A nanobody against the STAS-like domain-containing protein from Nitrobacteraceae

The target is the STAS-like domain-containing protein from Nitrobacteraceae.

Target sequence: MVMEMRERIVVARTSGRADTAEQGSRLYDALCNALARRDVIVELDFQSITTATSSFANLAFVQLLTRWPLAELKHRLRVVNSTRQINEMIKSRLEREGNSGKAVA

Starting nanobody, with residues numbered sequentially along each chain: QVQLVEYGGGSVQAGGYLRLSCVASGSIFVVLRMGWYRQAPGKERELVASIRISGKTNYADSVKGRFTISRDNAKNTVYLQMNSLKPEDTAVYYCAAYVFGDGETTYWGQGTQVTVSS

Structure prediction before any mutation:
Amino acid sequence: MVMEMRERIVVARTSGRADTAEQGSRLYDALCNALARRDVIVELDFQSITTATSSFANLAFVQLLTRWPLAELKHRLRVVNSTRQINEMIKSRLEREGNSGKAVA
Amino acid sequence: QVQLVEYGGGSVQAGGYLRLSCVASGSIFVVLRMGWYRQAPGKERELVASIRISGKTNYADSVKGRFTISRDNAKNTVYLQMNSLKPEDTAVYYCAAYVFGDGETTYWGQGTQVTVSS
Repeated sequence: MVMEMRERIVVARTSGRADTAEQGSRLYDALCNALARRDVIVELDFQSITTATSSFANLAFVQLLTRWPLAELKHRLRVVNSTRQINEMIKSRLEREGNSGKAVA
Repeated sequence: QVQLVEYGGGSVQAGGYLRLSCVASGSIFVVLRMGWYRQAPGKERELVASIRISGKTNYADSVKGRFTISRDNAKNTVYLQMNSLKPEDTAVYYCAAYVFGDGETTYWGQGTQVTVSS
């Protein structure tokens, strides 16, 4: 019997805010730790956070593309207690870098 | 701040091979794309090969089938395997990285000479 495991990360407790590349890097480390367990669905709780910068989104989420393909991240990451701005920032950054695009010289 | 250091240049005979590597180092950054450019005397710098964070590659037509770009994300390192080298591949090869940290910046290495003699 295979059970779907969930691990909850409260973003404010992990990174403080969602404003800087350094805060994003701290969340990235926690996400890598959780995602290393293949069967884990990671629930990202953005309680108390209403906005995220592109610096935060790139370091926390886009960097995950070095280790996991976009399709897997879409399956294994669940954002909760979030805002439209945060959802759109994460989605747009991941899709911009994860789907395709030409090399920019 | 990010630094790029190239390794592996040198001289070979036509038909030979070389492997270049480029290591990106620094504080808090993500490399969105890395690549190799080359510049022969009297010519403009041209893209040779690039690889995106997603793993998608792009090659100049003149090197397709002979050169292979790859990256080791754990080491922030990009490699260029150059096979079936021709005299026209002679150039200074530059590593470039499109990096995001507190903003978007392209960093360049200092270049490494590749010389292919007939």

Everything below, from the structures to the verdicts on binding, is computed, and no experiment stands behind any of it.

The first variant is R33Y + I53T + N58S, and computed binding goes down by a large margin, so the starting design remains the incumbent. In CDR2, the binder's Ile53 packs against the target's Val62, Leu65 and Thr66, while Arg33 in CDR1 and Asn58 in CDR2 have no steady contact. With the replacements, the model no longer settles on a trustworthy placement for any of the three. Swapping greasy Ile53 for smaller, polar Thr probably suits that patch poorly, but the three changes are not separated.

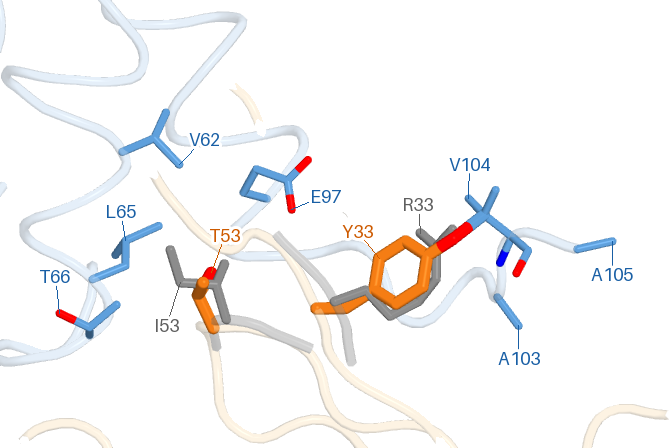
The binder's R33Y and I53T, old side chains in gray and new ones in orange, near the target's Val62, Leu65, Thr66, Glu97 and Val104 in blue. Here and below, any dashes link polar atoms that lie close in one sampled model; the text goes by what most predictions agree on, which may be fewer bonds.

Next comes G101T alone, in CDR3, and computed binding stays about level; the starting design is kept. Gly101 makes a hydrogen bond through its own backbone to the target's Ser55. Thr101 loses that bond and only grazes the target's Ala21 and Ser55. Elsewhere, the binder's Glu104 gains a salt bridge with the target's Arg96, while Val30 stops packing on the target's Asn58. The new salt bridge may offset the losses.

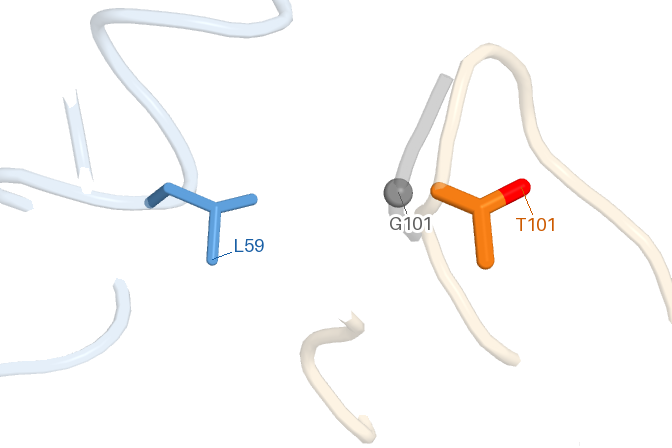
The binder's G101T beside the target's Leu59.

The variant I28G + F29S + V30A rewrites a stretch of CDR1, and it is predicted to diminish binding greatly, leaving the incumbent in place. Before the change, the binder's Ile28 packs on the target's Ala21, Glu22 and Leu59, Val30 packs on Asn58, Leu59 and Gln63, and Phe29 makes only slight contact with Leu59 and Gln63. Afterwards none of the three has a reliable modelled position. Stripping nonpolar bulk from this stretch is a likely cause, though no single replacement can be blamed.

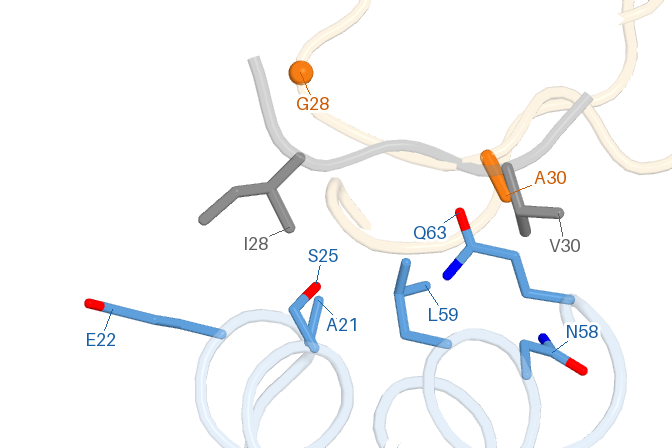
The binder's I28G and V30A near the target's Ala21, Glu22, Ser25, Asn58, Leu59 and Gln63.

F100M is a single replacement in CDR3, and computed binding goes up by a large margin. Met100 is carried forward. The starting Phe100 packs on the target's Ser54, Ser55 and Asn58, whereas Met100 packs on Asn58 alone. By contacts the new side chain does less, so they do not explain the gain.

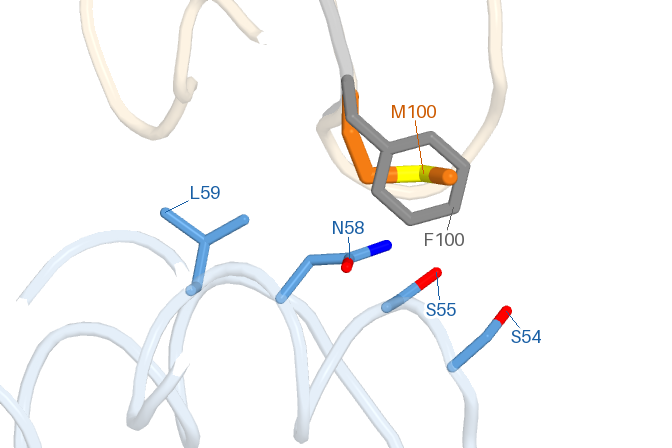
The binder's F100M facing the target's Ser54, Ser55, Asn58 and Leu59.

On that background, I28L + R33A + Y98R is predicted to boost binding, and all three replacements join the incumbent. Leu28 packs on the target's Glu22, where Ile28 also touched Ala21. Ala33 now packs on the target's Val104, which Arg33 did not. In CDR3, Tyr98 had no steady contact; Arg98 forms a salt bridge with the target's Glu97 and packs on Lys102, with a hydrogen bond to that residue's backbone, although it also sits near the like charge of Arg96. The binder's Tyr37 and Arg52 pick up hydrogen bonds to the backbones of the target's Val104 and Ser100, while Asp102 loses one to Ala21. The opposite charges of Arg98 and Glu97 plausibly help, but the trio shares the credit.

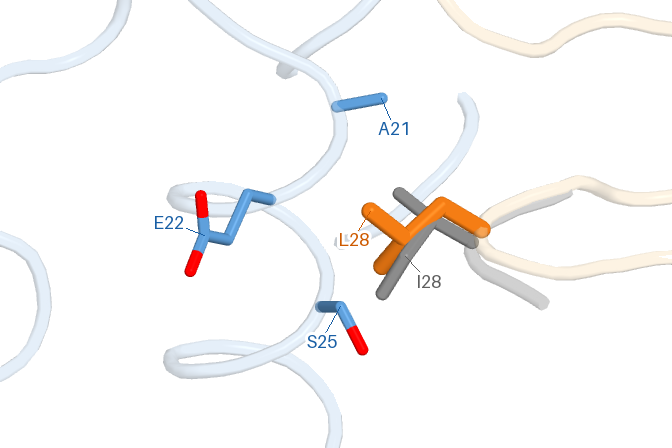
The binder's I28L near the target's Ala21, Glu22 and Ser25.

R52E + R98V removes two positive charges, and computed binding drops sharply; the incumbent stands. The binder's Arg52, in CDR2, hydrogen-bonds to the backbones of the target's Ser100 and Gly101 and packs on Gly101, Lys102 and Ala103. Glu52 keeps only packing on Gly101 and Lys102. Val98 packs on the target's Val104 but gives up the salt bridge with Glu97 and the contacts with Lys102. The binder's Glu104 also switches its salt bridge from Arg96 to Lys102. Losing so many polar contacts at once may be the cost, with the two replacements' shares unknown.

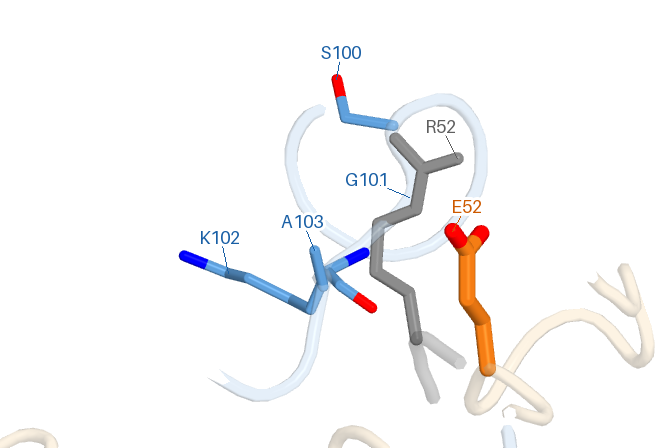
The binder's R52E near the target's Ser100, Gly101, Lys102 and Ala103.

For F29I + S54N, computed binding is essentially unchanged, and neither replacement is kept. Ile29 touches the target's Leu59 and Gln63 as lightly as Phe29 did. In CDR2, Ser54 packs on the target's Gly98, and Asn54 does the same while adding a hydrogen bond to that glycine's backbone. One extra polar contact evidently does not shift the prediction here.

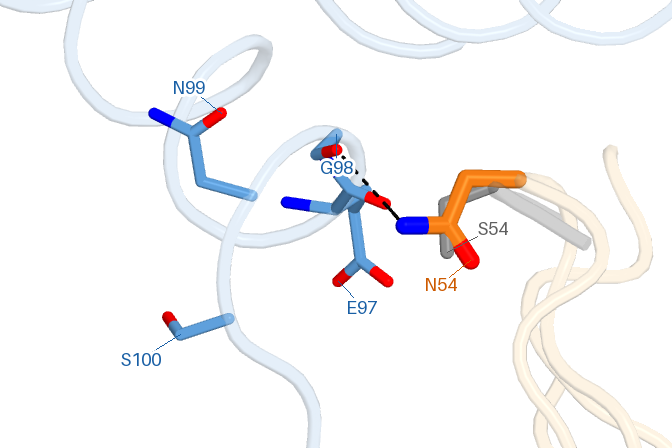
The binder's S54N near the target's Glu97, Gly98, Asn99 and Ser100.

L32S + R52T + R98G changes three contact positions, yet computed binding holds about steady and the incumbent is retained. Ser32 trades Leu32's packing on the target's Glu97 for a hydrogen bond to it. Thr52 keeps only packing on Gly101, and Gly98 merely brushes Val104, so the salt bridge between Arg98 and the target's Glu97 is gone. Meanwhile the binder's Met100 gains packing on the target's Val62 and Glu97. These gains may compensate; at any rate, losing the arginine contacts need not be ruinous in the model.

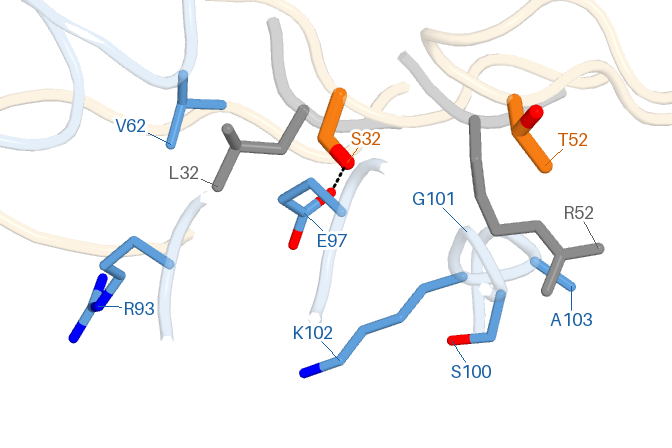
The binder's L32S and R52T near the target's Val62, Arg93, Glu97, Ser100, Gly101, Lys102 and Ala103.

With S54N + G101S, computed binding again barely moves, and the incumbent keeps its Ser54 and Gly101. Asn54 once more adds a hydrogen bond to the backbone of the target's Gly98 while still packing there. Ser101 retains the backbone hydrogen bond to the target's Ser55 that Gly101 makes. With the old contacts preserved, a flat result is unsurprising.

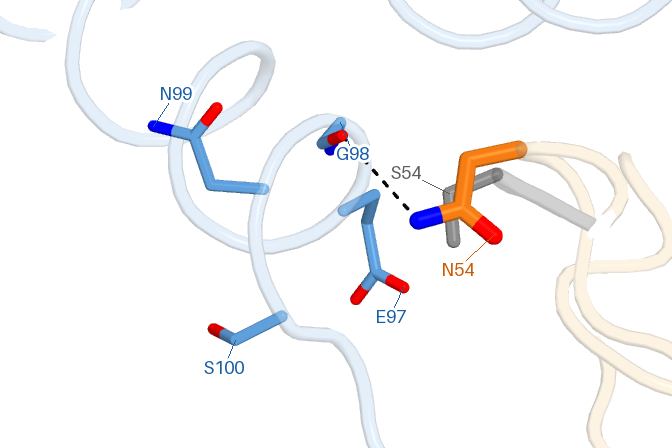
The binder's S54N, with the target's Glu97, Gly98, Asn99 and Ser100 around it.

F29I is now tried by itself, and it leaves computed binding about where it was, so Phe29 stays. Both side chains make only marginal contact with the target's Leu59 and Gln63. The one other difference is that the binder's Arg52 no longer packs on the target's Ala103. A residue at the fringe of the interface probably has little leverage, whether aromatic or aliphatic.

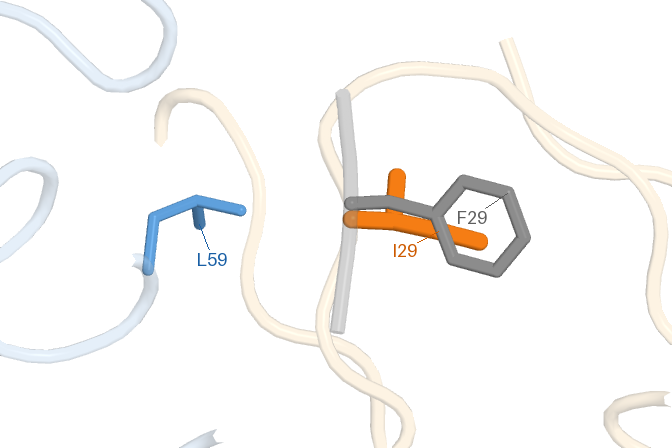
The binder's F29I beside the target's Leu59.

R98I + D102N + T106P places three replacements in CDR3, and computed binding falls heavily; none is adopted. In the incumbent, Arg98 holds its salt bridge with the target's Glu97 and its contacts with Lys102, Asp102 makes a backbone hydrogen bond to the target's Ser55, and Thr106 packs on the target's Ala105. None of the replaced residues is placed with confidence. Proline restricts the backbone, which may disturb the loop, but the trio cannot be untangled.

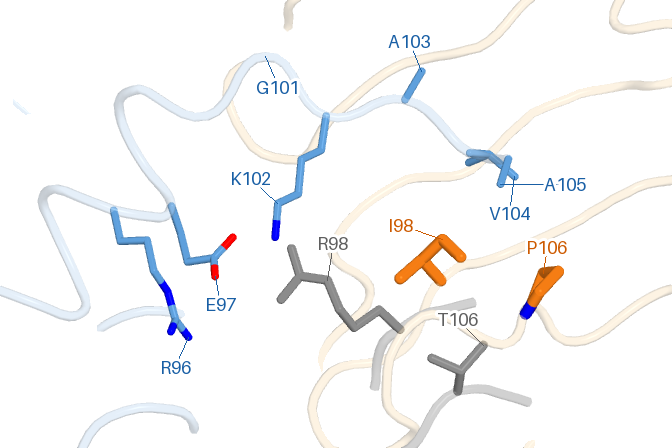
The binder's R98I and T106P near the target's Arg96, Glu97, Gly101, Lys102, Ala103, Val104 and Ala105.

S54N + T57I + M100F brings phenylalanine back at position 100, and it is predicted to boost binding. All three replacements enter the incumbent. Phe100 packs on the target's Ser54, Ser55 and Asn58, where Met100 reached only Asn58. Asn54 adds its hydrogen bond to the backbone of the target's Gly98, and Ile57 has no steady contact, like Thr57 before it. The binder's Gly101 and Asp102 lose their backbone hydrogen bonds to the target's Ser55. The contacts do not show why Phe100 does well here when Met100 was favored earlier; the background has changed, and the gain belongs to the set.

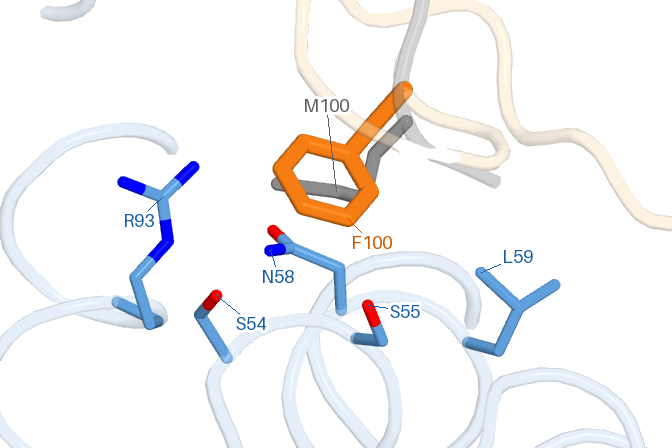
The binder's M100F facing the target's Ser54, Ser55, Asn58, Leu59 and Arg93.

In F29I + R52K, computed binding shows no real change, and the incumbent is left alone. Ile29 keeps the same faint touch on the target's Leu59 and Gln63. Lys52 retains the hydrogen bond to the backbone of the target's Gly101 and packs on Gly101 and Ala103, but loses the bond to Ser100 and the packing on Lys102. Keeping the positive charge and part of the contact set may be enough.

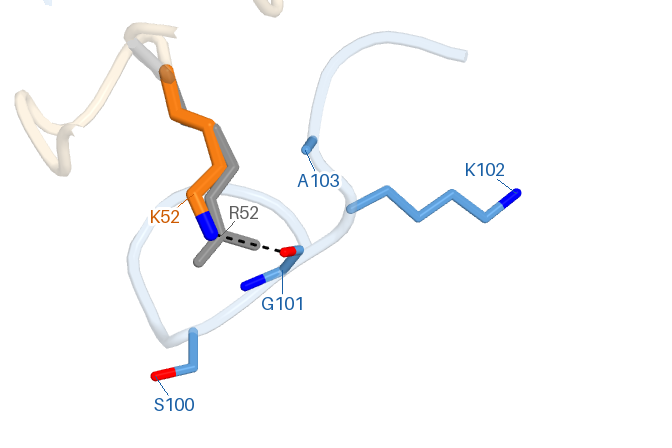
The binder's R52K near the target's Ser100, Gly101, Lys102 and Ala103.

R52K + F100L pairs the same lysine with a CDR3 replacement, and computed binding goes down steeply; the incumbent survives. Lys52 again holds the backbone of the target's Gly101 and packs on Gly101, Lys102 and Ala103. Leu100 packs only on Asn58, without Phe100's contacts to Ser54 and Ser55. Since Lys52 came through in the preceding variant without harm, suspicion falls on Leu100, which lacks the aromatic ring, though it is not tested alone.

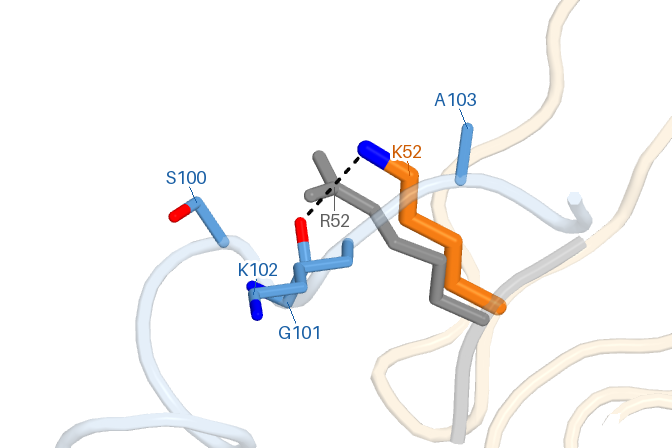
The binder's R52K, with the target's Ser100, Gly101, Lys102 and Ala103 nearby.

F29M + R98K is predicted to diminish binding, and both replacements are dropped. Met29 touches the target's Leu59 and Gln63 as slightly as Phe29. Lys98 keeps a positive charge but loses Arg98's salt bridge with the target's Glu97 and its contacts with Lys102, just grazing Val104. The binder's Arg52 picks up a salt bridge with Glu97 instead. The lost Arg98 contacts are the more visible change, though the pair is not separated.

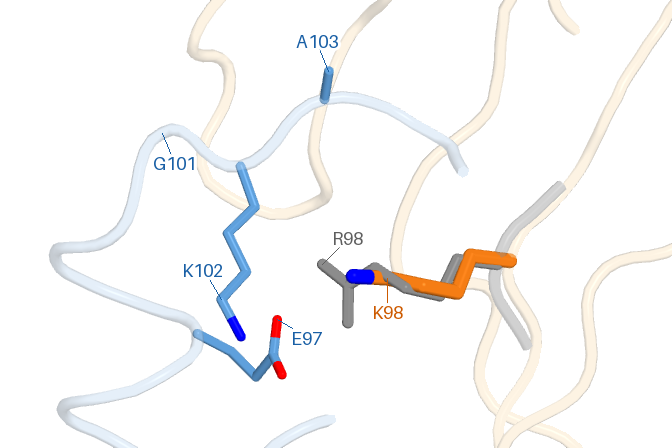
The binder's R98K near the target's Glu97, Gly101, Lys102 and Ala103.

For F29I + G101A, computed binding goes up, and the incumbent takes on both. Ile29 makes the same marginal contact with the target's Leu59 and Gln63 as before. Gly101, by now only skimming the target's Ala21 and Ser55, becomes Ala101 with no steady contact at all. Nothing in the contacts accounts for the improvement.

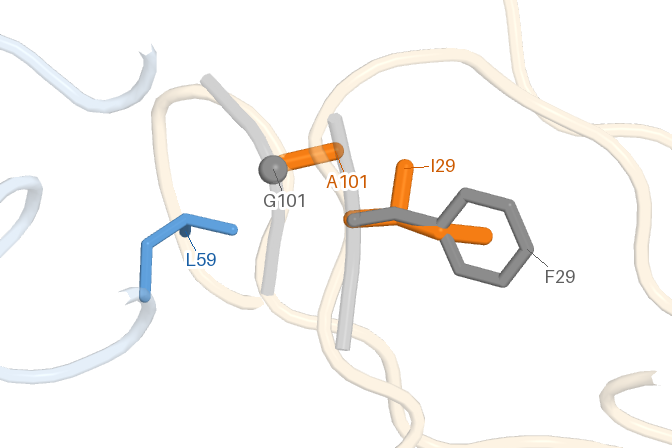
The binder's F29I and G101A near the target's Leu59.

L28S + N58D + D102E lowers computed binding, and the incumbent is unchanged. Leu28 packs on the target's Ala21 and Glu22; Ser28 only skims Ala21 and Leu59. Asp58 gains a faint touch on the target's Ala103, and Glu102, like Asp102, has no steady contact. The loss of nonpolar packing at position 28 is a reasonable suspect, but not an isolated one.

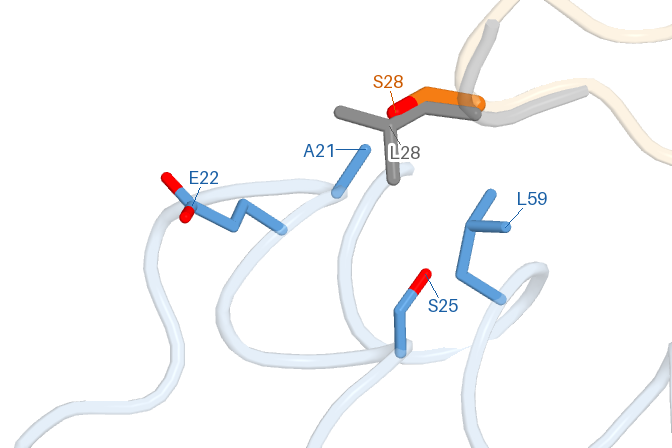
The binder's L28S near the target's Ala21, Glu22, Ser25 and Leu59.

R52V is a single replacement, and computed binding stays much the same, so Arg52 is retained. Val52 cannot make Arg52's side-chain hydrogen bonds and only lightly touches the target's Ser100, Gly101 and Lys102. In its place, the binder's Asn54 gains hydrogen bonds to the backbones of the target's Glu97 and Ser100, and Lys56 packs on Gly101. These neighbors probably cover the loss.

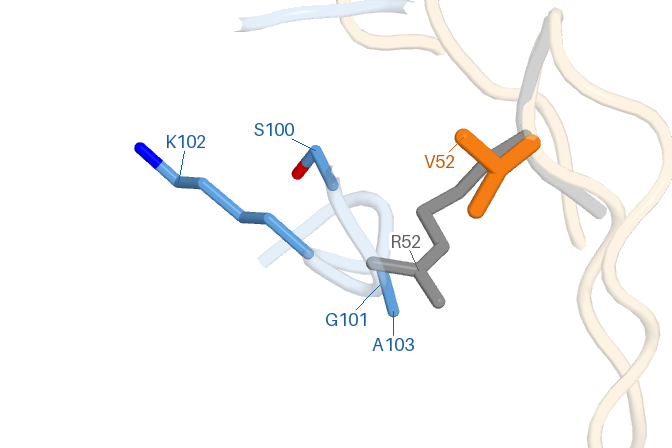
The binder's R52V near the target's Ser100, Gly101, Lys102 and Ala103.

L28N + I53V + T105R takes computed binding down, and the incumbent is not replaced. Asn28 still packs on the target's Ala21 and Glu22 and adds a hydrogen bond to Ser25. Val53 packs on Leu65 alone, losing Ile53's contacts with Val62 and Thr66, and Arg105 has no steady contact, like Thr105. The shorter Val53 may fill its patch less well, though the three replacements arrive together.

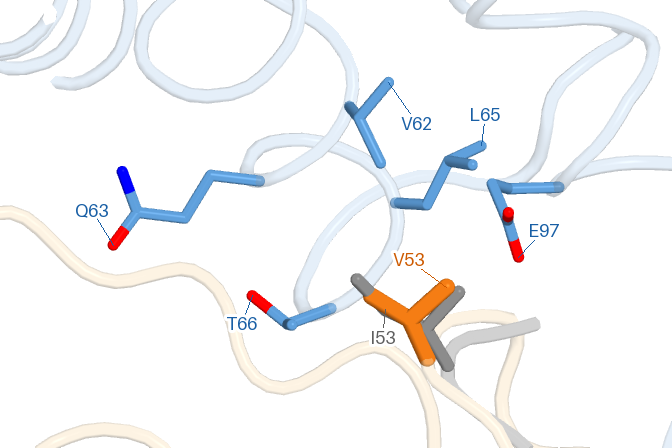
The binder's I53V near the target's Val62, Gln63, Leu65, Thr66 and Glu97.

The best design overall is therefore the F29I + G101A variant, which carries I28L, F29I, R33A, S54N, T57I, Y98R and G101A relative to the start, with Phe100 restored. Its computed binding is far better than the starting design's.

Final nanobody: QVQLVEYGGGSVQAGGYLRLSCVASGSLIVVLAMGWYRQAPGKERELVASIRINGKINYADSVKGRFTISRDNAKNTVYLQMNSLKPEDTAVYYCAARVFADGETTYWGQGTQVTVSS

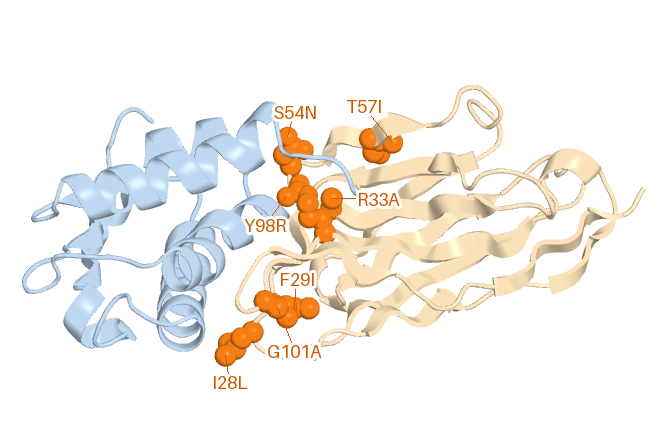
The whole final complex, target in pale blue and binder in pale orange, with the side chains that differ from the start as orange spheres.

What the predictions favor is a binder with a greasy edge and a polar one. On the greasy side, Leu28 and Val30 in CDR1 lie against the target's Ala21, Glu22, Leu59 and Gln63, and Ile53 in CDR2 covers Val62, Leu65 and Thr66. Nonpolar side chains look best there: Gly, Ser and Asn at 28, and Thr and Val at 53, appear only in variants that lose ground, though always with companions. Position 29 is peripheral, and Phe and Ile are interchangeable when swapped alone.

Position 100 faces the target's Ser55 and Asn58 and is sensitive. Met100 beats Phe100 in the starting background, Phe100 returns within a later winning set, and Leu100 appears only in a steep loss. The favored choice thus depends on its surroundings.

Toward the target's tail, Ala33 and Tyr37 meet Val104, and Trp108 packs on Ala105. Arg98 pairs with Glu97, and Arg52 holds the backbones of Ser100 and Gly101. Arginine fits both positions, but neither is indispensable: Val52 alone is neutral, and Gly98 is tolerated in one combination. Asn54, bonded to the backbone of Gly98, is a sound but modest choice. At 101, small residues are tolerated.

The things to avoid, with the doubt that grouped changes leave, are polar or shrunken side chains on the greasy patch, Glu52 together with the loss of Arg98, and Pro106 in CDR3.